# Nanobody variants against a Mucilaginibacter ferric uptake regulator family protein

The target is a ferric uptake regulator family protein from Mucilaginibacter.

Target sequence: MRDLINEIKLRPISQVILKYLMDHREPVDAETIWLDVKANGATFSIGSIYGHLKRMEDAGIIVKVPKTDRKALYQYISSNA

Starting nanobody, numbered sequentially along the chain: EVQLLESGGGEVQPGGSLRLSCAASGFTVSSNVMSWYRQAPGKQREWVSIINSDGNTYYAESVKGRFTISRDNAKNTLYLQMSSLRAEDTAVYYCARNLSFFDESGNIVLLVYWGQGTLVTVKP

The predicted pose of the binder on its target:
């Protein structure tokens, strides 16, 4: 009954994206995440970022926030860690 | 030890309402990221709603405007008020505690503590 503790495993690129979002607490769009993470040495395509973001959103780790210019913005769900 | 006990599920007609409860023990609800997930038959478990420790709430697009997450800190209890229920909302609903922290190497560790679930059936 209490064996319902799961660890969510993040691929290395997803960890990099998540660490960025934890440090950059304002909502931010996918292209900006890609550019900033790439500038810090990570290598991955802009097309793959949406897969990483979707998986983290489905896991409840990040959320989409609407923006007036029609770009989806992403934000880490804050916790006191 | 951490425990999460869901209740309040049942059968309802389309358009009906239910309030789910999740009694927590072993930790303080108000100091944690708490969430509701659901799993329909044959589908993967999906996120429904989150309330963070600051009290901010977030909702999956499919439930926005119909579901409300809340907590009662005196009772250490999480709630999901569901209204305007549809057949597509039929699922087992799970209360969850989401933890994240950094290990000694700086890697993010993500843990989810699950309740046992409570079944919500919206009759066709």
């Amino acid at each position: 009954m209490r064996d319902l503790i799961n660890e969510i495993k993040l691929r290395p690129i997803s960890q990099v994206i998540l660490k960025y979002l934890m440090d950059h607490r304002e909502p931010v769009d996918a292209e900006t995440i890609w550019l900033d993470v790439k500038a810090n040495g990570a290598t991955f395509s802009i097309g793959s970022i949406y897969g990483h973001l979707k998986r983290m959103e489905d896991a409840g780790i990040i959320v989409k926030v609407p923006k007036t210019d029609r770009k989806a913005l992403y934000q880490y769900i804050s916790s006191n860690a | 030890e951490v425990q999460l006990l869901e209740s309040g599920g049942g059968e309802v007609q389309p358009g009906g309402s239910l309030r789910l409860s999740c009694a927590a023990s072993g930790f303080t609800v108000s100091s944690n990221v708490m969430s509701w997930y659901r799993q329909a038959p044959g589908k993967q478990r999906e996120w429904v709603s989150i309330i963070n420790s600051d009290g901010n709430t977030y909702y999956a697009e499919s439930v926005k405007g119909r579901f409300t997450i809340s907590r009662d800190n005196a009772k250490n209890t999480l709630y999901l008020q569901m209204s305007s229920l549809r057949a597509e909302d039929t699922a087992v609903y799970y209360c969850a505690r989401n933890l994240s922290f950094f290990d000694e190497s700086g890697n993010i560790v993500l843990l989810v503590y699950w309740g046992q679930g409570t079944l919500v059936t919206v009759k066709p």

All structures and effects described here come from computational prediction, and none has been confirmed by experiment.

## 1. L110->M + V112->M

The binder mutations L110->M + V112->M, both in CDR3, are predicted to be harmful relative to the starting design, which remains the running best. Each replaces a branched hydrophobic side chain with a longer, more flexible one. Neither design can be placed reliably on the target, so no contact explains the decline.

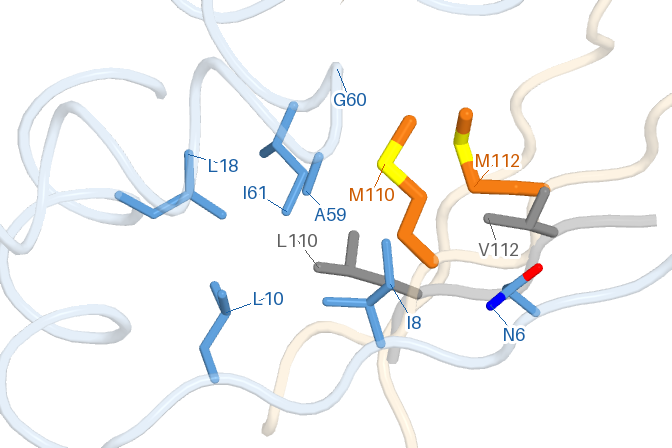
Binder mutations L110->M + V112->M with target N6, I8, L10, A59 and I61, showing old side chains in gray, new ones in orange and target residues in blue. In every panel, a dashed line is a polar contact in that particular model; the text counts only contacts that most of the models share.

## 2. D54->H + Y58->L + V112->K

Combining D54->H + Y58->L + V112->K is also predicted to be harmful. The binder's CDR2 loses a negative charge and a tyrosine ring, while CDR3 gains a positive charge. The binding mode remains uncertain, and the effect cannot be assigned to any one mutation.

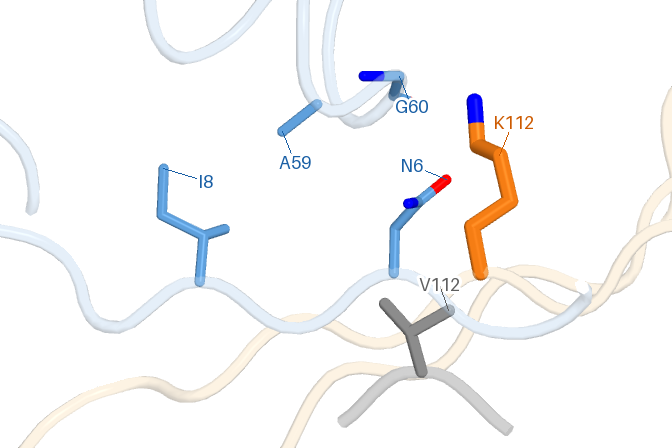
Binder mutation V112->K with target N6, I8, A59 and G60.

## 3. L110->I

On its own, L110->I is predicted to be harmless, performing about as well as the starting design without replacing it. The mutation keeps size and hydrophobicity but moves the side chain's branch closer to the backbone. There are still no dependable contacts to compare.

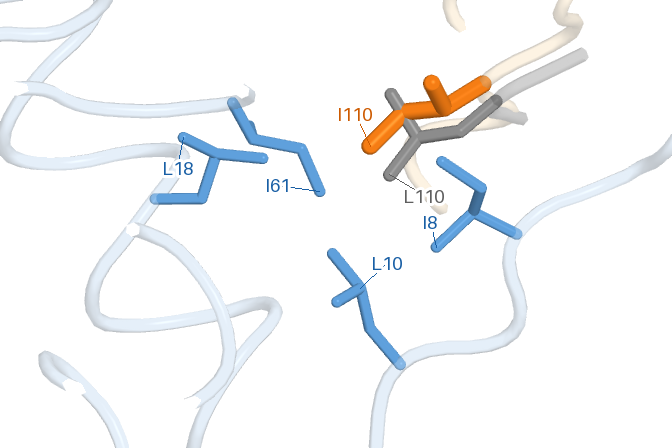
Binder mutation L110->I with target I8, L10, L18 and I61.

## 4. S53->T + S100->F + N107->S + V109->N

A harmful effect is predicted for S53->T + S100->F + N107->S + V109->N. The largest chemical changes lie in the binder's CDR3, where position 100 gains an aromatic ring and position 109 becomes polar. Without a trustworthy model of the complex, the cause is unresolved.

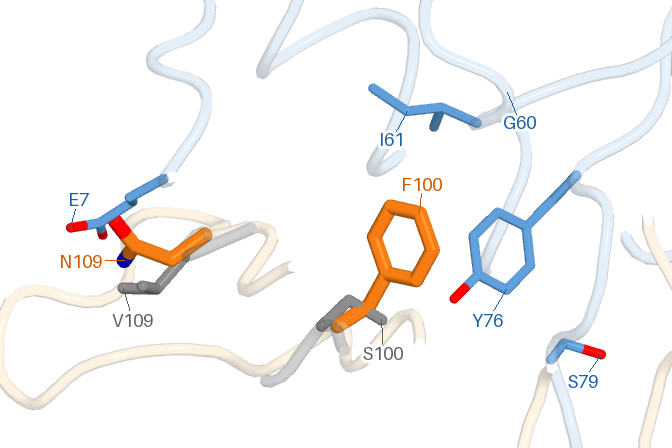
Binder mutations S100->F + V109->N with target E7, G60, I61, Y76 and S79.

## 5. S100->V

The single mutation S100->V is predicted to be harmless but brings no clear gain, so the starting design stays. A small hydroxyl side chain in CDR3 becomes a branched hydrophobic one, which is not enough to settle where the binder sits.

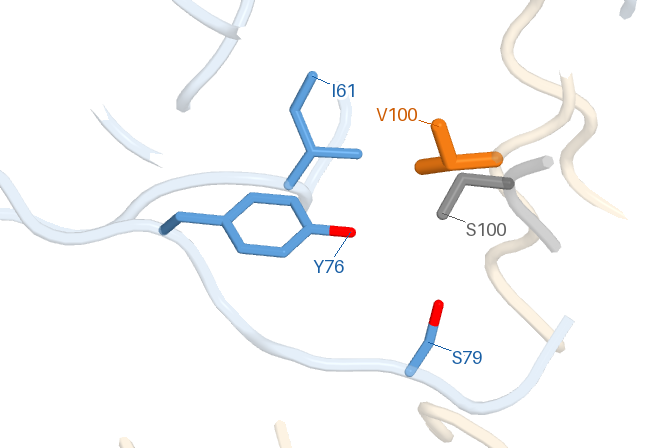
Binder mutation S100->V with target I61, Y76 and S79.

## 6. V33->T + Y58->F + I108->M + Y113->P

The variant V33->T + Y58->F + I108->M + Y113->P, which alters all three CDRs, is predicted to be harmful. Proline restricts the backbone and removes an amide hydrogen, so it might disturb the end of CDR3. That is conjecture, since the mutations come together and the placement on the target is unreliable.

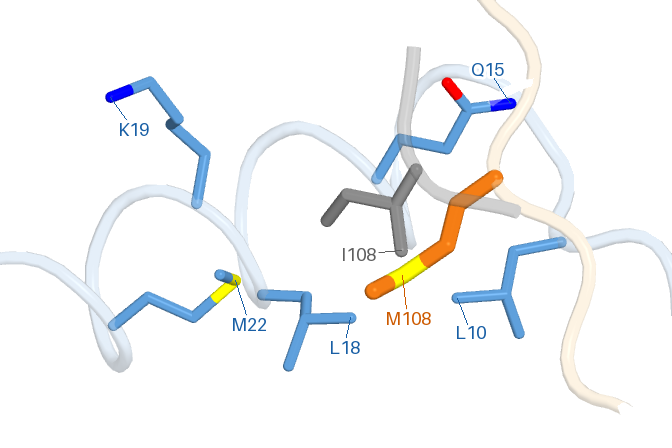
Binder mutation I108->M with target L10, Q15, L18, K19 and M22.

## 7. L110->K

Introducing L110->K alone is predicted to be harmful, and the starting design remains the running best. No reliable contacts account for this. Since isoleucine is tolerated here and lysine is not, binder position 110 may prefer a branched hydrophobic side chain to a long charged one.

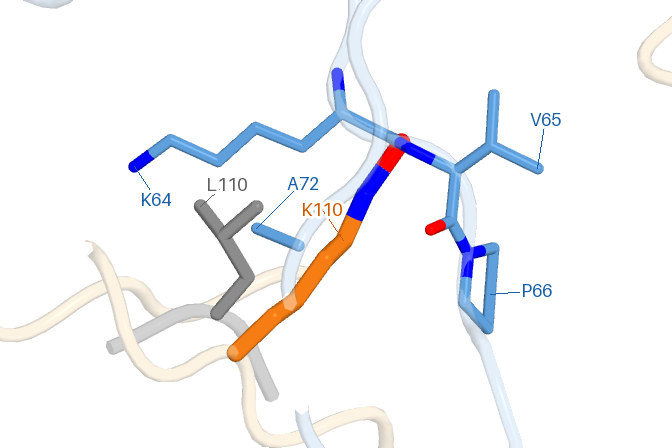
Binder mutation L110->K, with the old binder superimposed on the new pose, beside target K64, V65, P66 and A72.

## 8. V33->L + L110->I + V112->I

Together, V33->L + L110->I + V112->I are predicted to be helpful, and this variant becomes the running best. A defined binding mode now appears, with CDR3 running alongside a target strand. Binder I110 makes a backbone-to-backbone hydrogen bond with target I8 and rests against target I8, L10 and I61. Binder I112 pairs its backbone with that of target N6 and also touches target I8. In CDR1, L33 lies against target I77 and S79.

Isoleucine favors extended backbones and offers a hydrophobic surface, which plausibly suits this strand pairing. However, L110->I alone is neutral in variant 3, so the gain appears to need at least one of the other mutations.

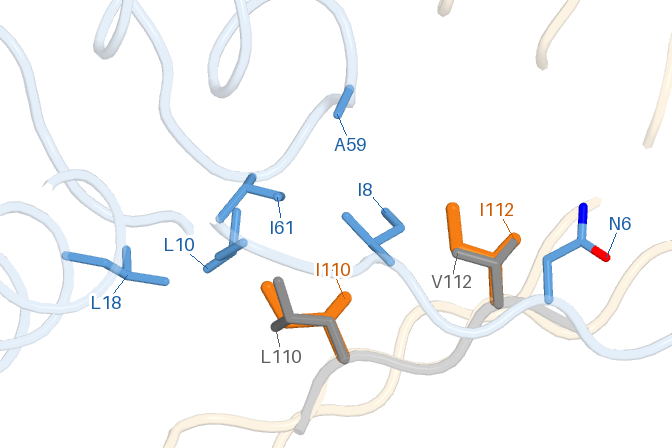
Binder mutations L110->I + V112->I with target N6, I8, L10, L18, A59 and I61.

## 9. S53->W

Adding S53->W in CDR2 is predicted to be helpful, and it is carried forward. The serine only grazes target S79 and N80, whereas tryptophan packs against both and hydrogen bonds to the backbone of target S78. Fuller coverage of this terminal loop may explain the gain.

Other contacts shift too. Binder Y37 moves its hydrogen bond from the backbone of target A59 to that of D58, and binder N98 takes up the bond to A59. Binder W47 loses contact with target G60, and binder S100 loses its bond to target Y76.

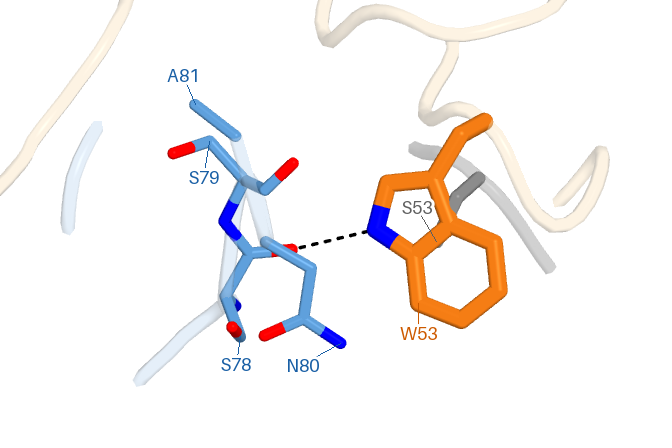
Binder mutation S53->W with target S78, S79, N80 and A81.

## 10. L99->Y + I110->S + Y113->F

The CDR3 combination L99->Y + I110->S + Y113->F is predicted to be harmful and is not kept. Binder S110 retains the backbone pairing with target I8 and the contact with I61. It adds a hydrogen bond to the backbone of target A59, but no longer packs against target L10 or A59. Binder Y99 reaches target N80, where leucine only brushed S79, and binder F113 touches target I5 as the tyrosine did.

Reduced hydrophobic packing at position 110 is a plausible cause, although it is not isolated and binder I50, S100 and I108 also lose contacts.

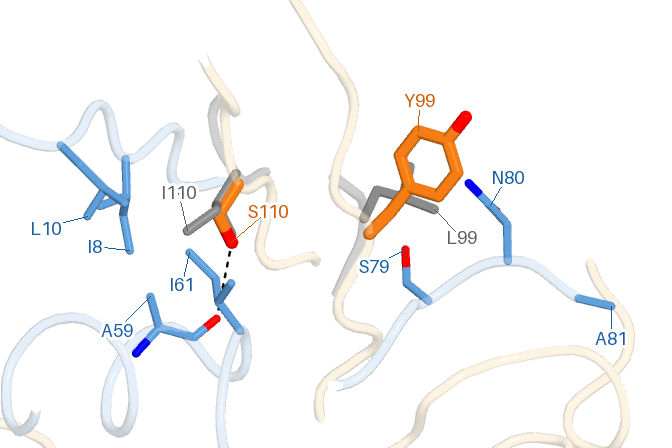
Binder mutations L99->Y + I110->S with target I8, L10, A59, I61, S79 and N80.

## 11. N52->L + W53->L

In CDR2, N52->L + W53->L is predicted to be harmful, leaving the running best unchanged. Both original binder residues hydrogen bond to the backbone of target S78, and neither leucine does. Instead, binder L52 lies against target I77, while binder L53 touches target A81 in place of S79 and N80. The new nonpolar contacts apparently do not make up for losing the polar attachment to this loop.

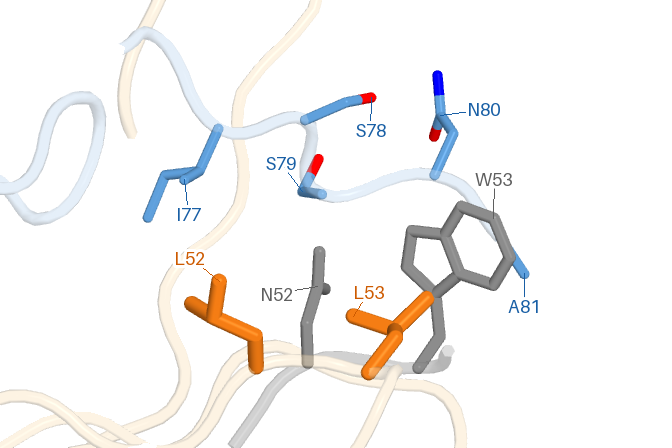
Binder mutations N52->L + W53->L with target I77, S78, S79, N80 and A81.

## 12. N107->D

The CDR3 mutation N107->D is predicted to be harmless, with too little effect to displace the running best. Aspartate keeps the contact with target Q15 and adds a salt bridge to target K19, while binder D103 gains one to target K9. These pairs bring no evident benefit, perhaps because exposed charges are already well stabilized by water.

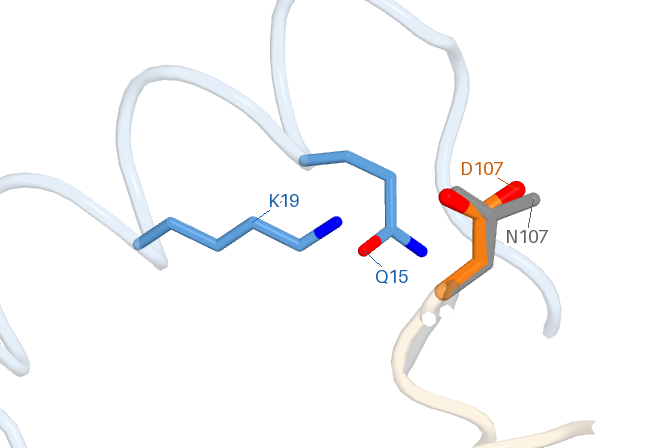
Binder mutation N107->D with target Q15 and K19.

## 13. T57->L + S100->V + N107->D + L111->R

A helpful effect is predicted for T57->L + S100->V + N107->D + L111->R, and all four mutations enter the running best. Binder V100 trades the serine's hydrogen bonds to target S79 for packing against target I61. Binder R111 keeps the leucine's contact with target E7, adds a salt bridge to it and reaches target I5. Binder D107 now forms a salt bridge with target K9 and a hydrogen bond with target Q15. Binder position 57 has no consistent target contact before or after.

Nearby, binder D103 also pairs with target K9, and binder I108 extends the backbone pairing to target L10. Complementary charges along the strand and added hydrophobic packing may both contribute. No single mutation can be credited: N107->D is neutral alone, as is S100->V in the starting design.

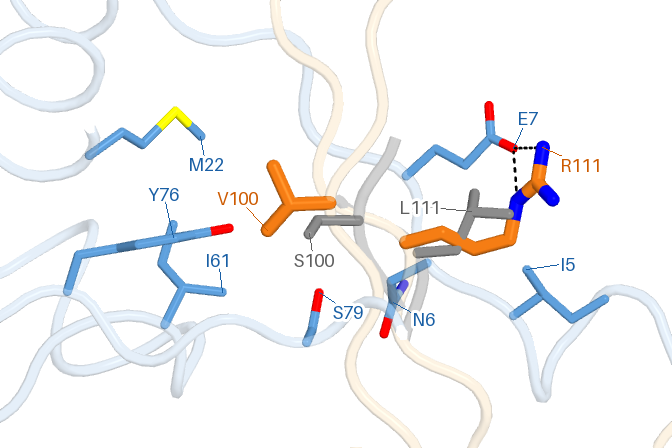
Binder mutations S100->V + L111->R with target I5, E7, I61, Y76 and S79.

## 14. L33->V + I50->Y + I110->Q

The variant L33->V + I50->Y + I110->Q is predicted to be strongly harmful and is dropped. Binder Q110 behaves like the earlier serine, keeping the backbone pairing and bonding to the backbone of target A59 while losing packing against target L10 and A59. Binder V33 still touches target I77 and S79.

Binder Y50 keeps the isoleucine's contacts, reaches target V63 and bonds to the backbone of target G60. However, binder N52 loses its hold on target I77 and S78, and binder Y37 loses its bond to target D58. Polarity at position 110, crowding from the larger residue at 50, or both could underlie the decline.

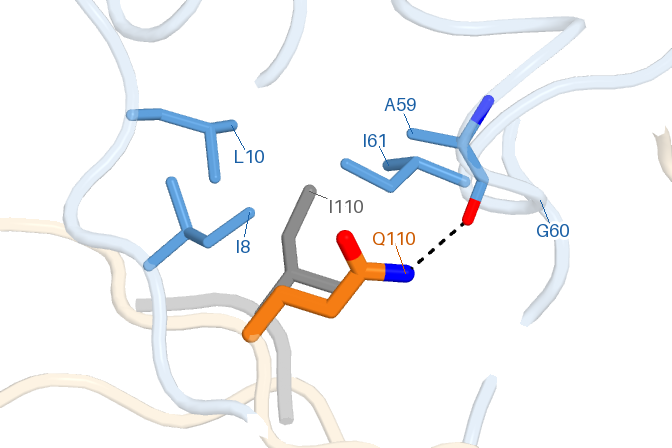
Binder mutation I110->Q with target I8, L10, A59, G60 and I61.

## 15. N52->Y

By itself, N52->Y is predicted to be strongly harmful, so the running best keeps its asparagine. Tyrosine retains contact with target I77 and reaches target V63, but gives up the hydrogen bond to the backbone of target S78. Binder Y58 also loses its packing against target I77. Together with variant 11, this suggests that binder position 52 needs a compact polar side chain that can bond to the target backbone.

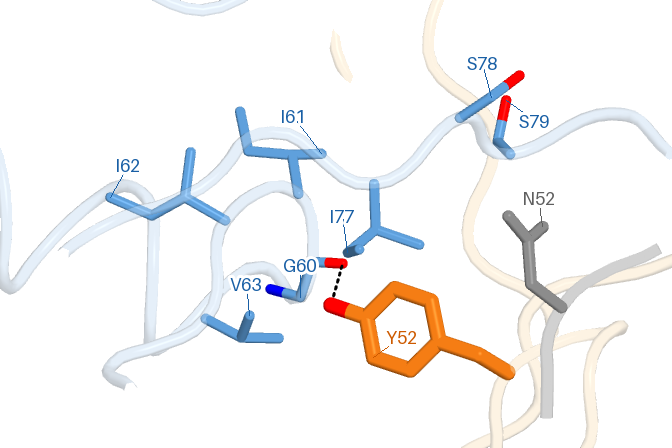
Binder mutation N52->Y with target G60, V63, I77, S78 and S79.

## 16. N32->S + F102->Y

The pair N32->S + F102->Y is predicted to be helpful and is carried forward. In CDR1, position 32 loses its faint contact with target S79. In CDR3, Y102 only skims target K19 and M22, whereas phenylalanine packed against M22. Binder V109 gains contact with target K9, but the contacts offer no clear explanation for the improvement.

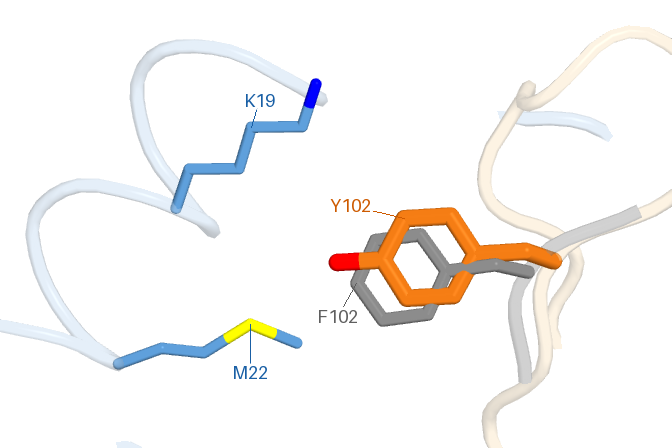
Binder mutation F102->Y with target K19 and M22.

## 17. W53->P

The CDR2 mutation W53->P is predicted to be helpful and gives a new running best. Tryptophan bonded to the backbones of target S78 and N80 and covered S79 through A81, whereas proline makes only glancing contact with target I77 and S79. Binder N52 shifts its hydrogen bond from the backbone of target S78 to that of I77, and binder L33 gains packing against target S78.

Since direct contact at position 53 decreases, the benefit may come from proline holding CDR2 in a favorable shape. Tryptophan and proline could thus help in different ways.

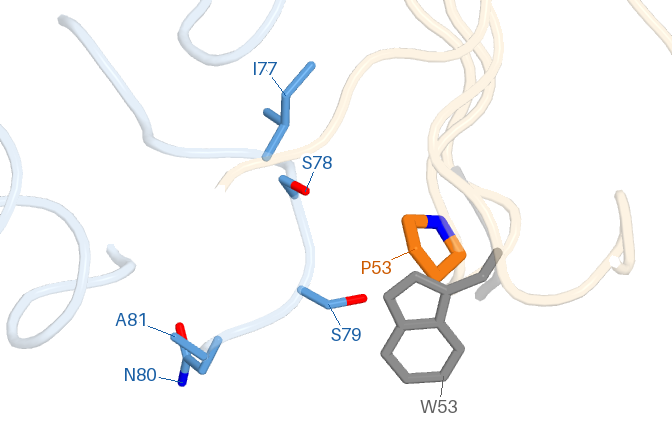
Binder mutation W53->P with target I77, S78, S79, N80 and A81.

## The final design and what the predictions favor

Variant 17 is the best overall and is predicted to be far better than the starting design. It carries N32->S + V33->L + S53->P + T57->L + S100->V + F102->Y + N107->D + L110->I + L111->R + V112->I, and its interface is modelled with confidence.

Final sequence: EVQLLESGGGEVQPGGSLRLSCAASGFTVSSSLMSWYRQAPGKQREWVSIINPDGNLYYAESVKGRFTISRDNAKNTLYLQMSSLRAEDTAVYYCARNLVFYDESGDIVIRIYWGQGTLVTVKP

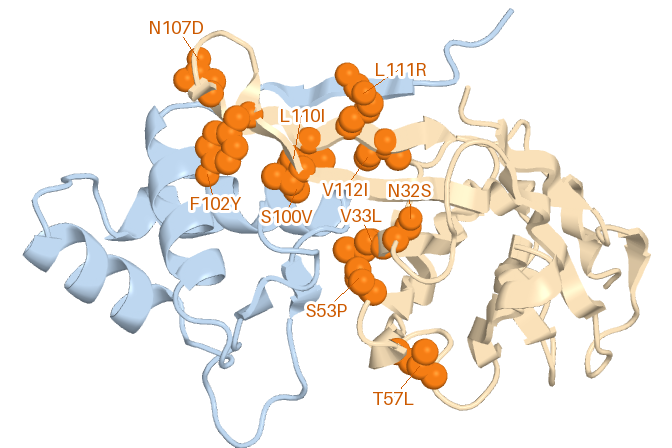
The whole final complex, with the target in pale blue, the binder in pale orange and side chains that differ from the start as orange spheres.

The predictions favor a binder that lays an extended segment along the target's N-terminal strand. Binder I108, I110, I112 and framework W114 pair their backbones with target L10, I8, N6 and L4, respectively. Branched hydrophobic side chains suit the adjoining surface: binder I108 meets target L10 and L18, binder I110 meets target L10, A59 and I61, binder I112 meets target A59, and binder V100 meets target I61 and Y76.

Charges along this strand are complementary, with binder R111 facing target E7 and binder D103 facing target K9, although extra salt bridges alone bring no predicted gain in variant 12. Binder Y37 and N98 add hydrogen bonds to the backbone of target D58 and A59.

Around target I77, the favored design supplies packing from binder L33, I50 and Y58, with asparagine at binder position 52 bonding to the target backbone. At binder position 53, proline is preferred to tryptophan, and tryptophan to serine, in the backgrounds tested.

The clearest changes to avoid are tyrosine at binder position 52 and lysine at 110, each predicted to be harmful alone. Combined variants also argue against leucine at 52 and serine or glutamine at 110. Overall, the predictions favor keeping position 52 compact and polar, and position 110 branched and hydrophobic.